Design review of a minibinder against a Gossypium adaptin-like protein

The target was the clathrin/coatomer adaptor adaptin-like N-terminal domain-containing protein from Gossypium.

Target sequence, possibly a single domain: MKTQSGELEKNEEYRQMLIQAIHSCAIKFPEVASTVVHLMMDFLGDSNVASAIDVIVVFREIIETNPKLRASIITQLLDTFY

Starting binder sequence: DYEELFIKLVAADSSKEAIKVADRYENKSEKKINSSGKSEKEKKFAKDKLVKHMKNLRTKFEIQLAKEEAAN

Every structure and outcome described here came from a model's prediction, not from an experiment.

1. The first candidate carried F61Y in helix 3 of the binder, where the phenylalanine had rested against target I56 and R60. The prediction was that, if this change were made, binding would probably be compromised. The candidate could not be placed on the target with confidence. Tyrosine adds only a hydroxyl to the ring, so the site may have had little tolerance for extra length or polarity. The starting design remained the baseline.

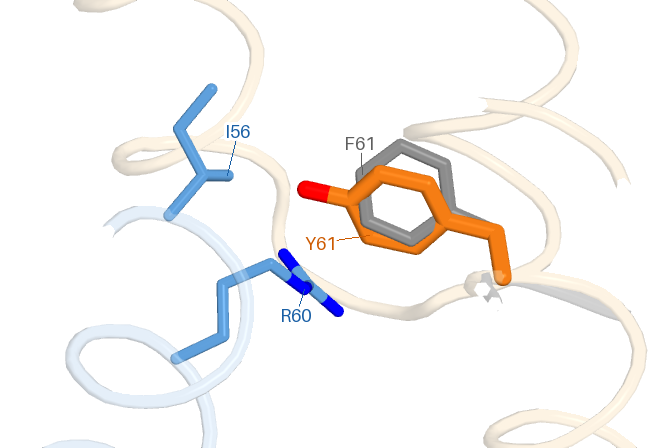
F61Y beside target I56 and R60, with the old side chain in gray, the new one in orange and target residues in blue. Throughout, dashed lines are the polar contacts of just the one model drawn; only those that persist from model to model count as bonds in the text.

2. F6D replaced a helix 1 phenylalanine that had contacted target L44, V55, I56, F59, L77 and F81. Its predicted consequence for complex formation was a large loss, and no dependable bound arrangement emerged. Aspartate probably left this broad hydrophobic patch uncovered while bringing in a charge that would be costly to bury.

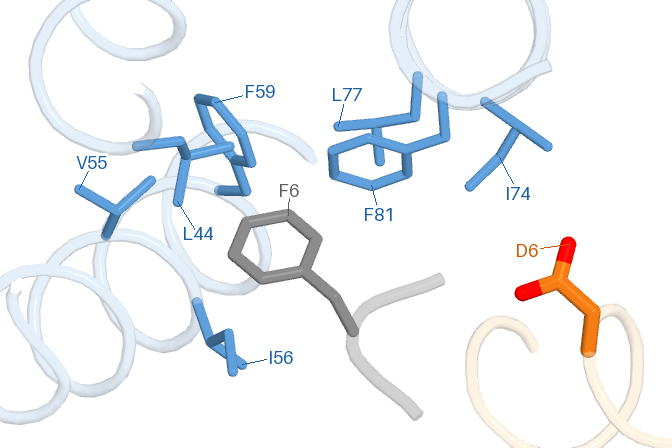
F6D laid onto the earlier design's pose, with target L44, V55, I56, F59, L77 and F81.

3. E4R reversed the charge of a helix 1 residue that had only grazed target Y82. Against the baseline, the candidate roughly tied on predicted affinity, and the change was not kept. Arginine brushed Y82 just as lightly, suggesting that this position lay too near the edge of the interface for its charge to matter much.

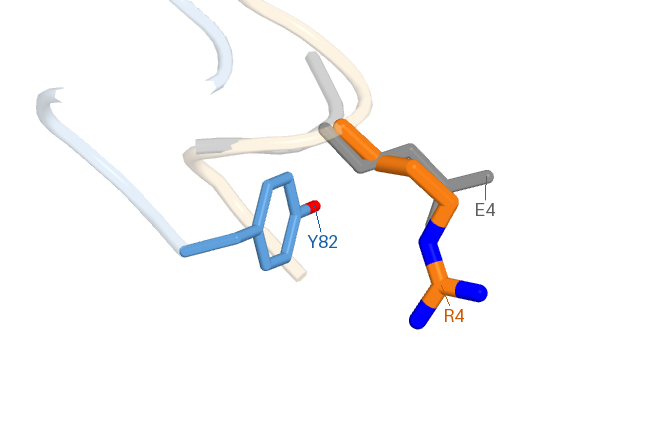
E4R shown with target Y82.

4. I7F put an aromatic ring in helix 1, where isoleucine had lain against target L77, L78 and F81. The bottom line was poorer predicted binding. The model gave no reliable placement from which to read new contacts. Both residues are hydrophobic, so shape was the likelier problem, with a broad, rigid ring fitting less well than a branched aliphatic chain.

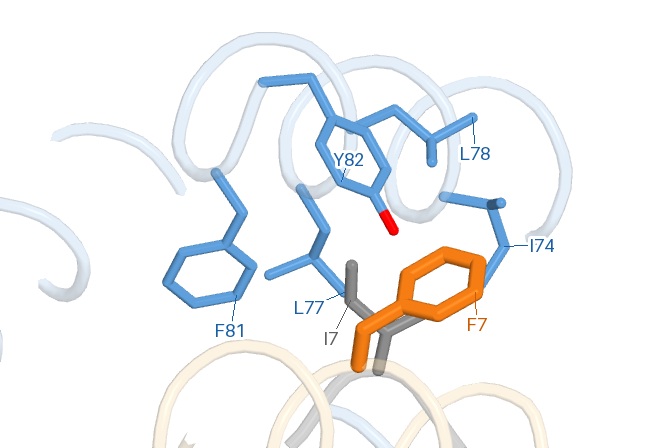
I7F among target I74, L77, L78, F81 and Y82.

5. L9W enlarged a helix 1 residue that had touched target I56 and formed a hydrogen bond from its backbone to target R60. Under this change, predicted affinity went down, and the bound position became uncertain. The bulky indole may have kept the helix from approaching closely enough to preserve those interactions.

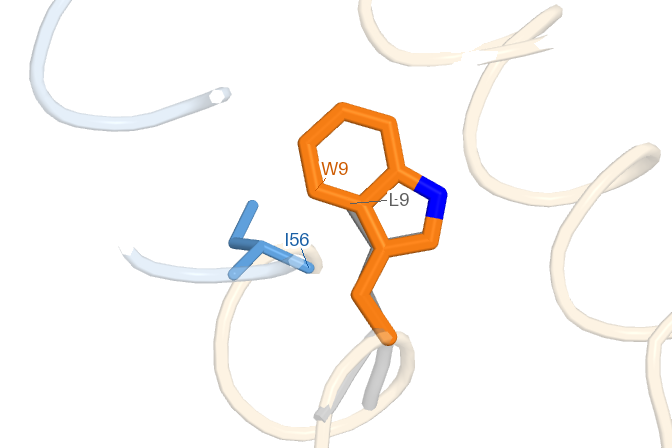
L9W next to target I56.

6. F6H returned to the binder phenylalanine that had sat among target L44, V55, I56, F59, L77 and F81. If histidine were placed there, the model indicated, binding would probably be severely compromised. No convincing complex was found. Histidine keeps a flat ring but is smaller and more polar, so this result and F6D together suggested that the patch needed a substantial nonpolar side chain.

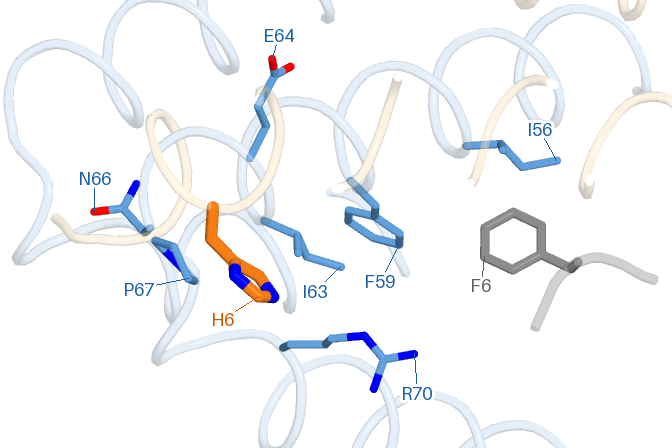
F6H laid onto the earlier design's pose, with target residues including I56, F59, I63 and R70.

7. K60P changed a helix 3 lysine that had lain along target I53 and V57 and formed a salt bridge with target D54. The computed consequence for complex formation was a loss, with the binding geometry left unresolved. Proline has neither the charge nor the long hydrocarbon stem of lysine, and it also disrupts helices. Any of these differences could have contributed.

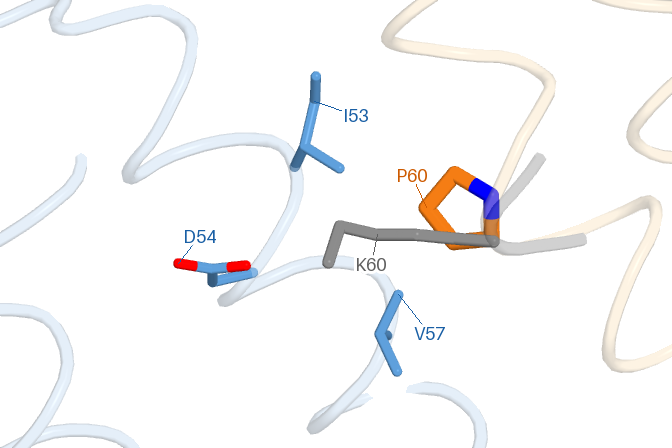
K60P with target I53, D54 and V57.

8. A12E introduced an acid in the loop after helix 1, where the alanine backbone had hydrogen-bonded to target R60. Against the baseline, this candidate lost on predicted affinity and had no well-defined bound position. Although glutamate can pair with arginine, the original contact ran through the backbone, and a longer, charged side chain may have disturbed the loop shape that supported it.

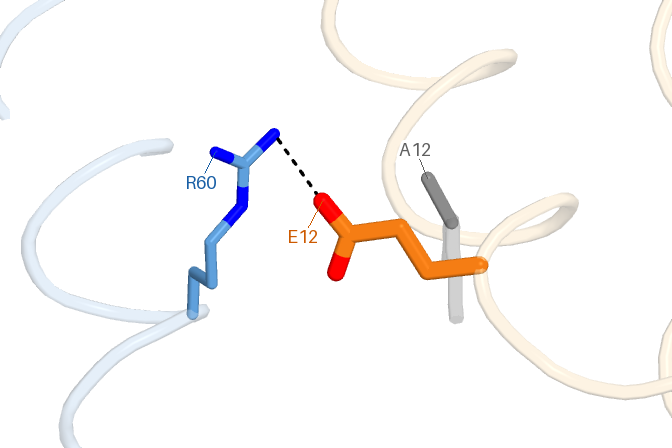
A12E near target R60.

9. N56I changed a helix 3 asparagine that had leaned on target I53. The bottom line was improved predicted binding, and this candidate became the baseline. The binder's new isoleucine met the same target residue, probably giving it a better nonpolar partner than the amide had been. The gain came even though binder F6 lost its contacts with target L44, V55 and F59.

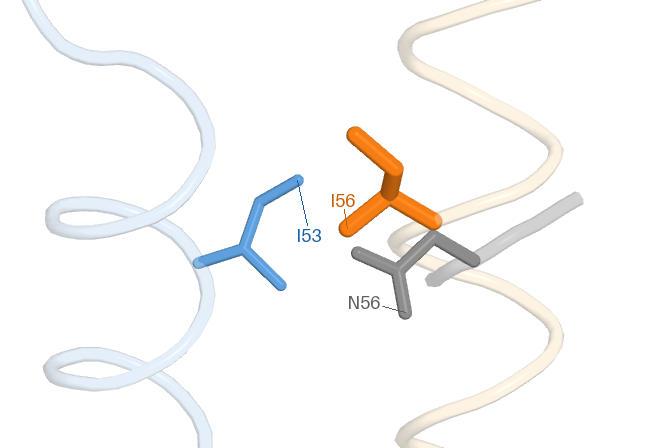
The binder change N56I beside target I53.

10. D1G removed the side chain of the binder's first residue, which had made no consistent contact with the target. Under this change, predicted affinity went up, and D1G was carried forward with N56I. Glycine made no consistent contact either, so the contacts did not explain the gain. An effect on charge or flexibility at the terminus was one possibility.

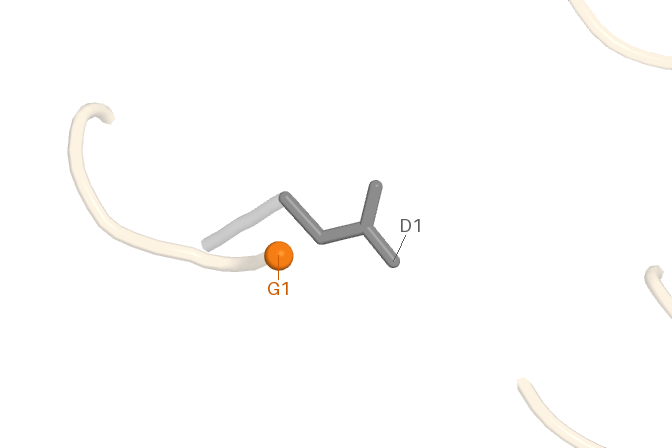
D1G, with no target residue close enough to be drawn.

11. E3P placed proline at the start of helix 1, where glutamate had touched target F81. The model suggested that binding would probably suffer if this change were made. Proline still met F81, but neighbouring binder Y2 lost its contact with target V49. The constrained proline backbone may have steered that tyrosine away from its partner.

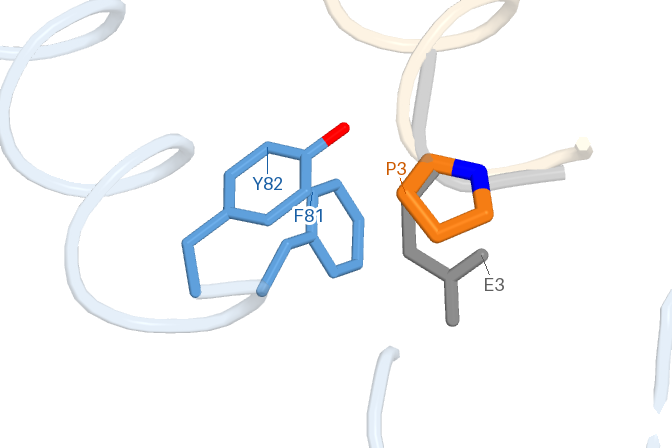
E3P with target F81 and Y82.

12. F61L exchanged the helix 3 phenylalanine, which in this baseline rested on target V57 and R60, for leucine. The predicted consequence for complex formation was a gain, and the change joined the baseline. Leucine itself only skimmed R60, but contacts appeared elsewhere: binder I7 met target L77, binder S15 hydrogen-bonded to target R60, and binder Q64 hydrogen-bonded to the backbone of target V57. Read alongside F61Y, this suggested that less bulk here let the surrounding residues settle onto the target.

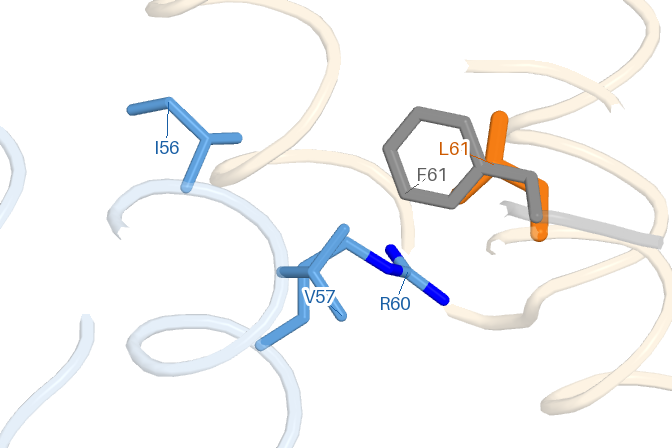
F61L beside target I56, V57 and R60.

13. A11D put an acid at the end of helix 1, where the alanine backbone had formed a hydrogen bond with target R70. Against the baseline, the candidate lost heavily on predicted affinity, and the model could not settle on a complex. Aspartate favors helices less than alanine does, and its charge would have sat near hydrophobic target I74. Either effect might have outweighed any attraction to R70.

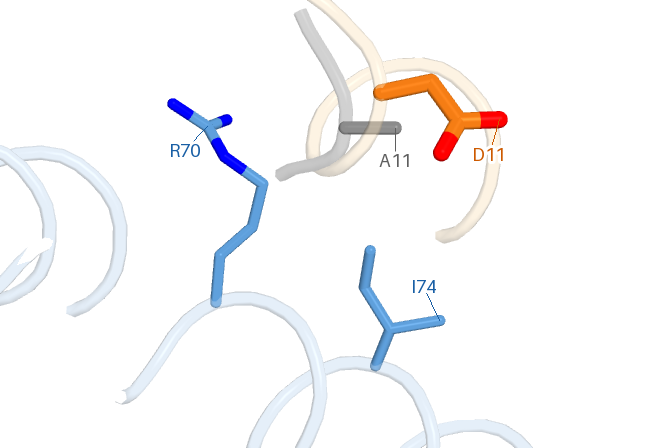
A11D laid onto the earlier design's pose, with target R70 and I74.

14. I7V shortened the helix 1 isoleucine that had contacted target L77, L78 and F81. The net result was poorer predicted binding. Valine retained L78 and F81 but no longer reached L77. Since the larger phenylalanine had also fared worse, isoleucine appeared to have about the size and shape this patch preferred.

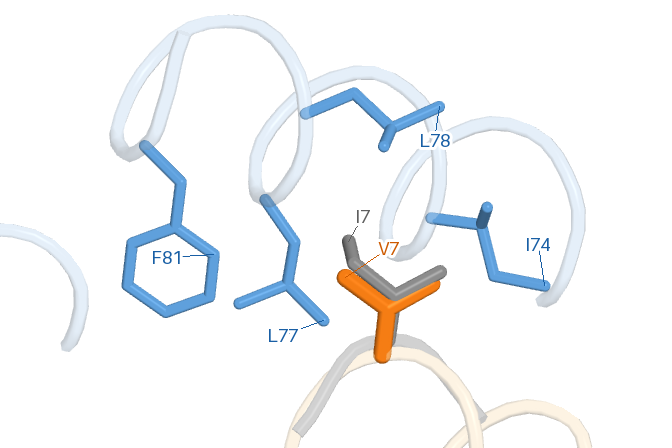
I7V among target I74, L77, L78 and F81.

15. Q64W replaced a helix 3 glutamine that had rested on target V57 and hydrogen-bonded to its backbone, as well as to target R60 and E61. Under this change, predicted affinity fell sharply, and no trustworthy placement remained. A glutamine amide both donates and accepts hydrogen bonds, whereas the much larger indole has only a donor, so tryptophan probably could not sustain the network.

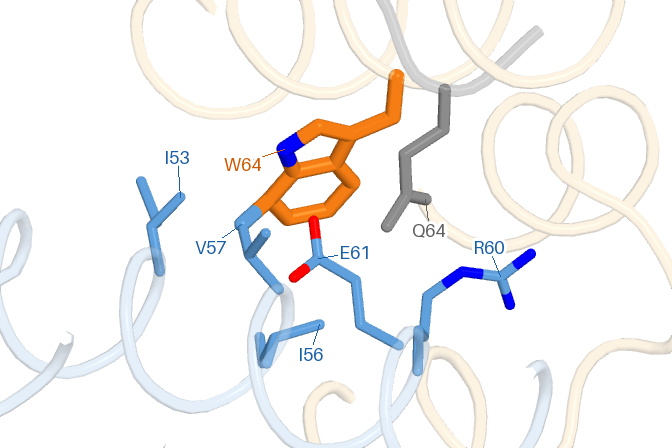
Q64W with target I53, I56, V57, R60 and E61.

16. Y2T changed the tyrosine near the binder's N terminus that had lain against target V49. If threonine were substituted, binding would be expected to weaken greatly. It made no lasting target contact, and binder F6 lost touch with target I53. New contacts from binder F6 to target L44 and binder A11 to target I74 did not compensate, nor did a salt bridge from binder E68 to target R60. The tyrosine may have anchored this end of the binder, which shifted without it.

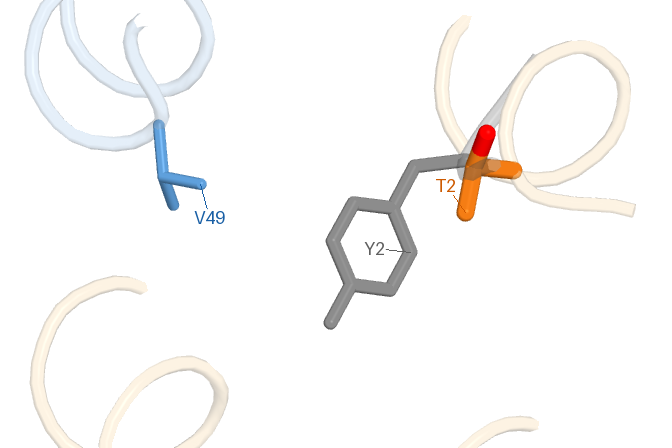
Y2T near target V49.

17. Y2I put an aliphatic side chain in place of the same binder tyrosine, the partner of target V49. Its modelled consequence for complex formation was a loss. Like threonine, isoleucine failed to stay in contact with the target. Hydrophobic character alone therefore seemed insufficient, and the reach or flat face of the aromatic ring probably mattered.

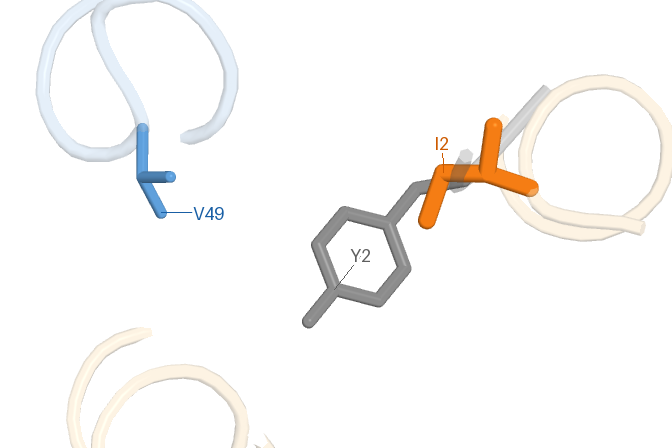
Y2I near target V49.

18. Q64Y substituted tyrosine for the helix 3 glutamine that had hydrogen-bonded to target R60, E61 and the V57 backbone. Against the baseline, this candidate lost by a wide margin on predicted affinity, and its position on the target was uncertain. The tyrosine hydroxyl can donate and accept hydrogen bonds, but it sits at the far end of a rigid ring. As with tryptophan, the likely difficulty was fitting an aromatic group where a slender, flexible amide had been.

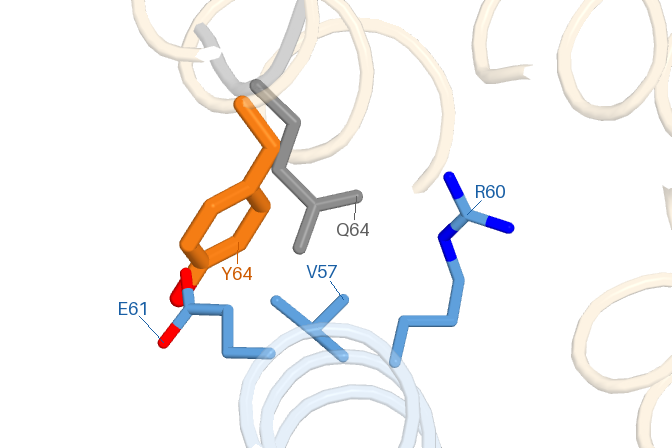
Q64Y laid onto the earlier design's pose, with target V57, R60 and E61.

The best design overall was candidate 12, which combined D1G, N56I and F61L. Its predicted binding was far better than that of the starting design, and its interface was modelled with confidence.

Final binder sequence: GYEELFIKLVAADSSKEAIKVADRYENKSEKKINSSGKSEKEKKFAKDKLVKHMKILRTKLEIQLAKEEAAN

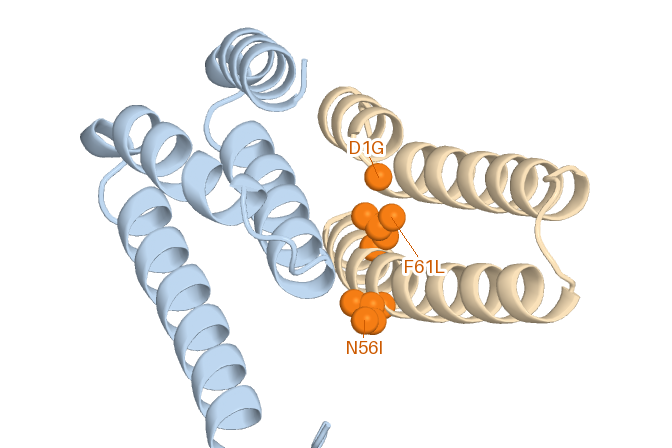
The whole final complex, with the target in pale blue, the binder in pale orange and the side chains that differ from the start as orange spheres.

The predictions favored a binder that covered the target's hydrophobic helical surface with closely fitted nonpolar side chains. In the final design, binder F6 lay against target A52, I53, I56 and F81, and binder I7 against target L77, L78 and F81. Position 6 did best with a nonpolar ring, and position 7 with isoleucine over a larger or smaller residue. Binder L9, preferred over tryptophan, met target I56, while binder V10, which was never varied, covered target I56, F59, I74 and L77. Binder Y2 supplied a ring that reached target V49. On helix 3, the predictions favored isoleucine at binder position 56 against target I53, and leucine over either aromatic residue at binder position 61.

Around that core, the favored design kept a set of polar contacts. Binder K60 paired with target D54, and the amide of binder Q64 linked target V57, R60 and E61. Target R70 was held by the backbone of binder residues 10 to 12 and a salt bridge from binder D13, while binder S15 hydrogen-bonded to target R60. Neither D13 nor S15 was changed, so their importance remained untested.

On the binder, the predictions weighed most heavily against polar replacements for F6, aspartate at position 11, aromatic replacements for Q64 and threonine at position 2. They also disfavored isoleucine at position 2, glutamate at position 12 and proline at positions 3 and 60, whereas position 4 tolerated a charge reversal. Overall, they favored keeping the helix 1 anchors and the polar network intact while making modest adjustments beside them.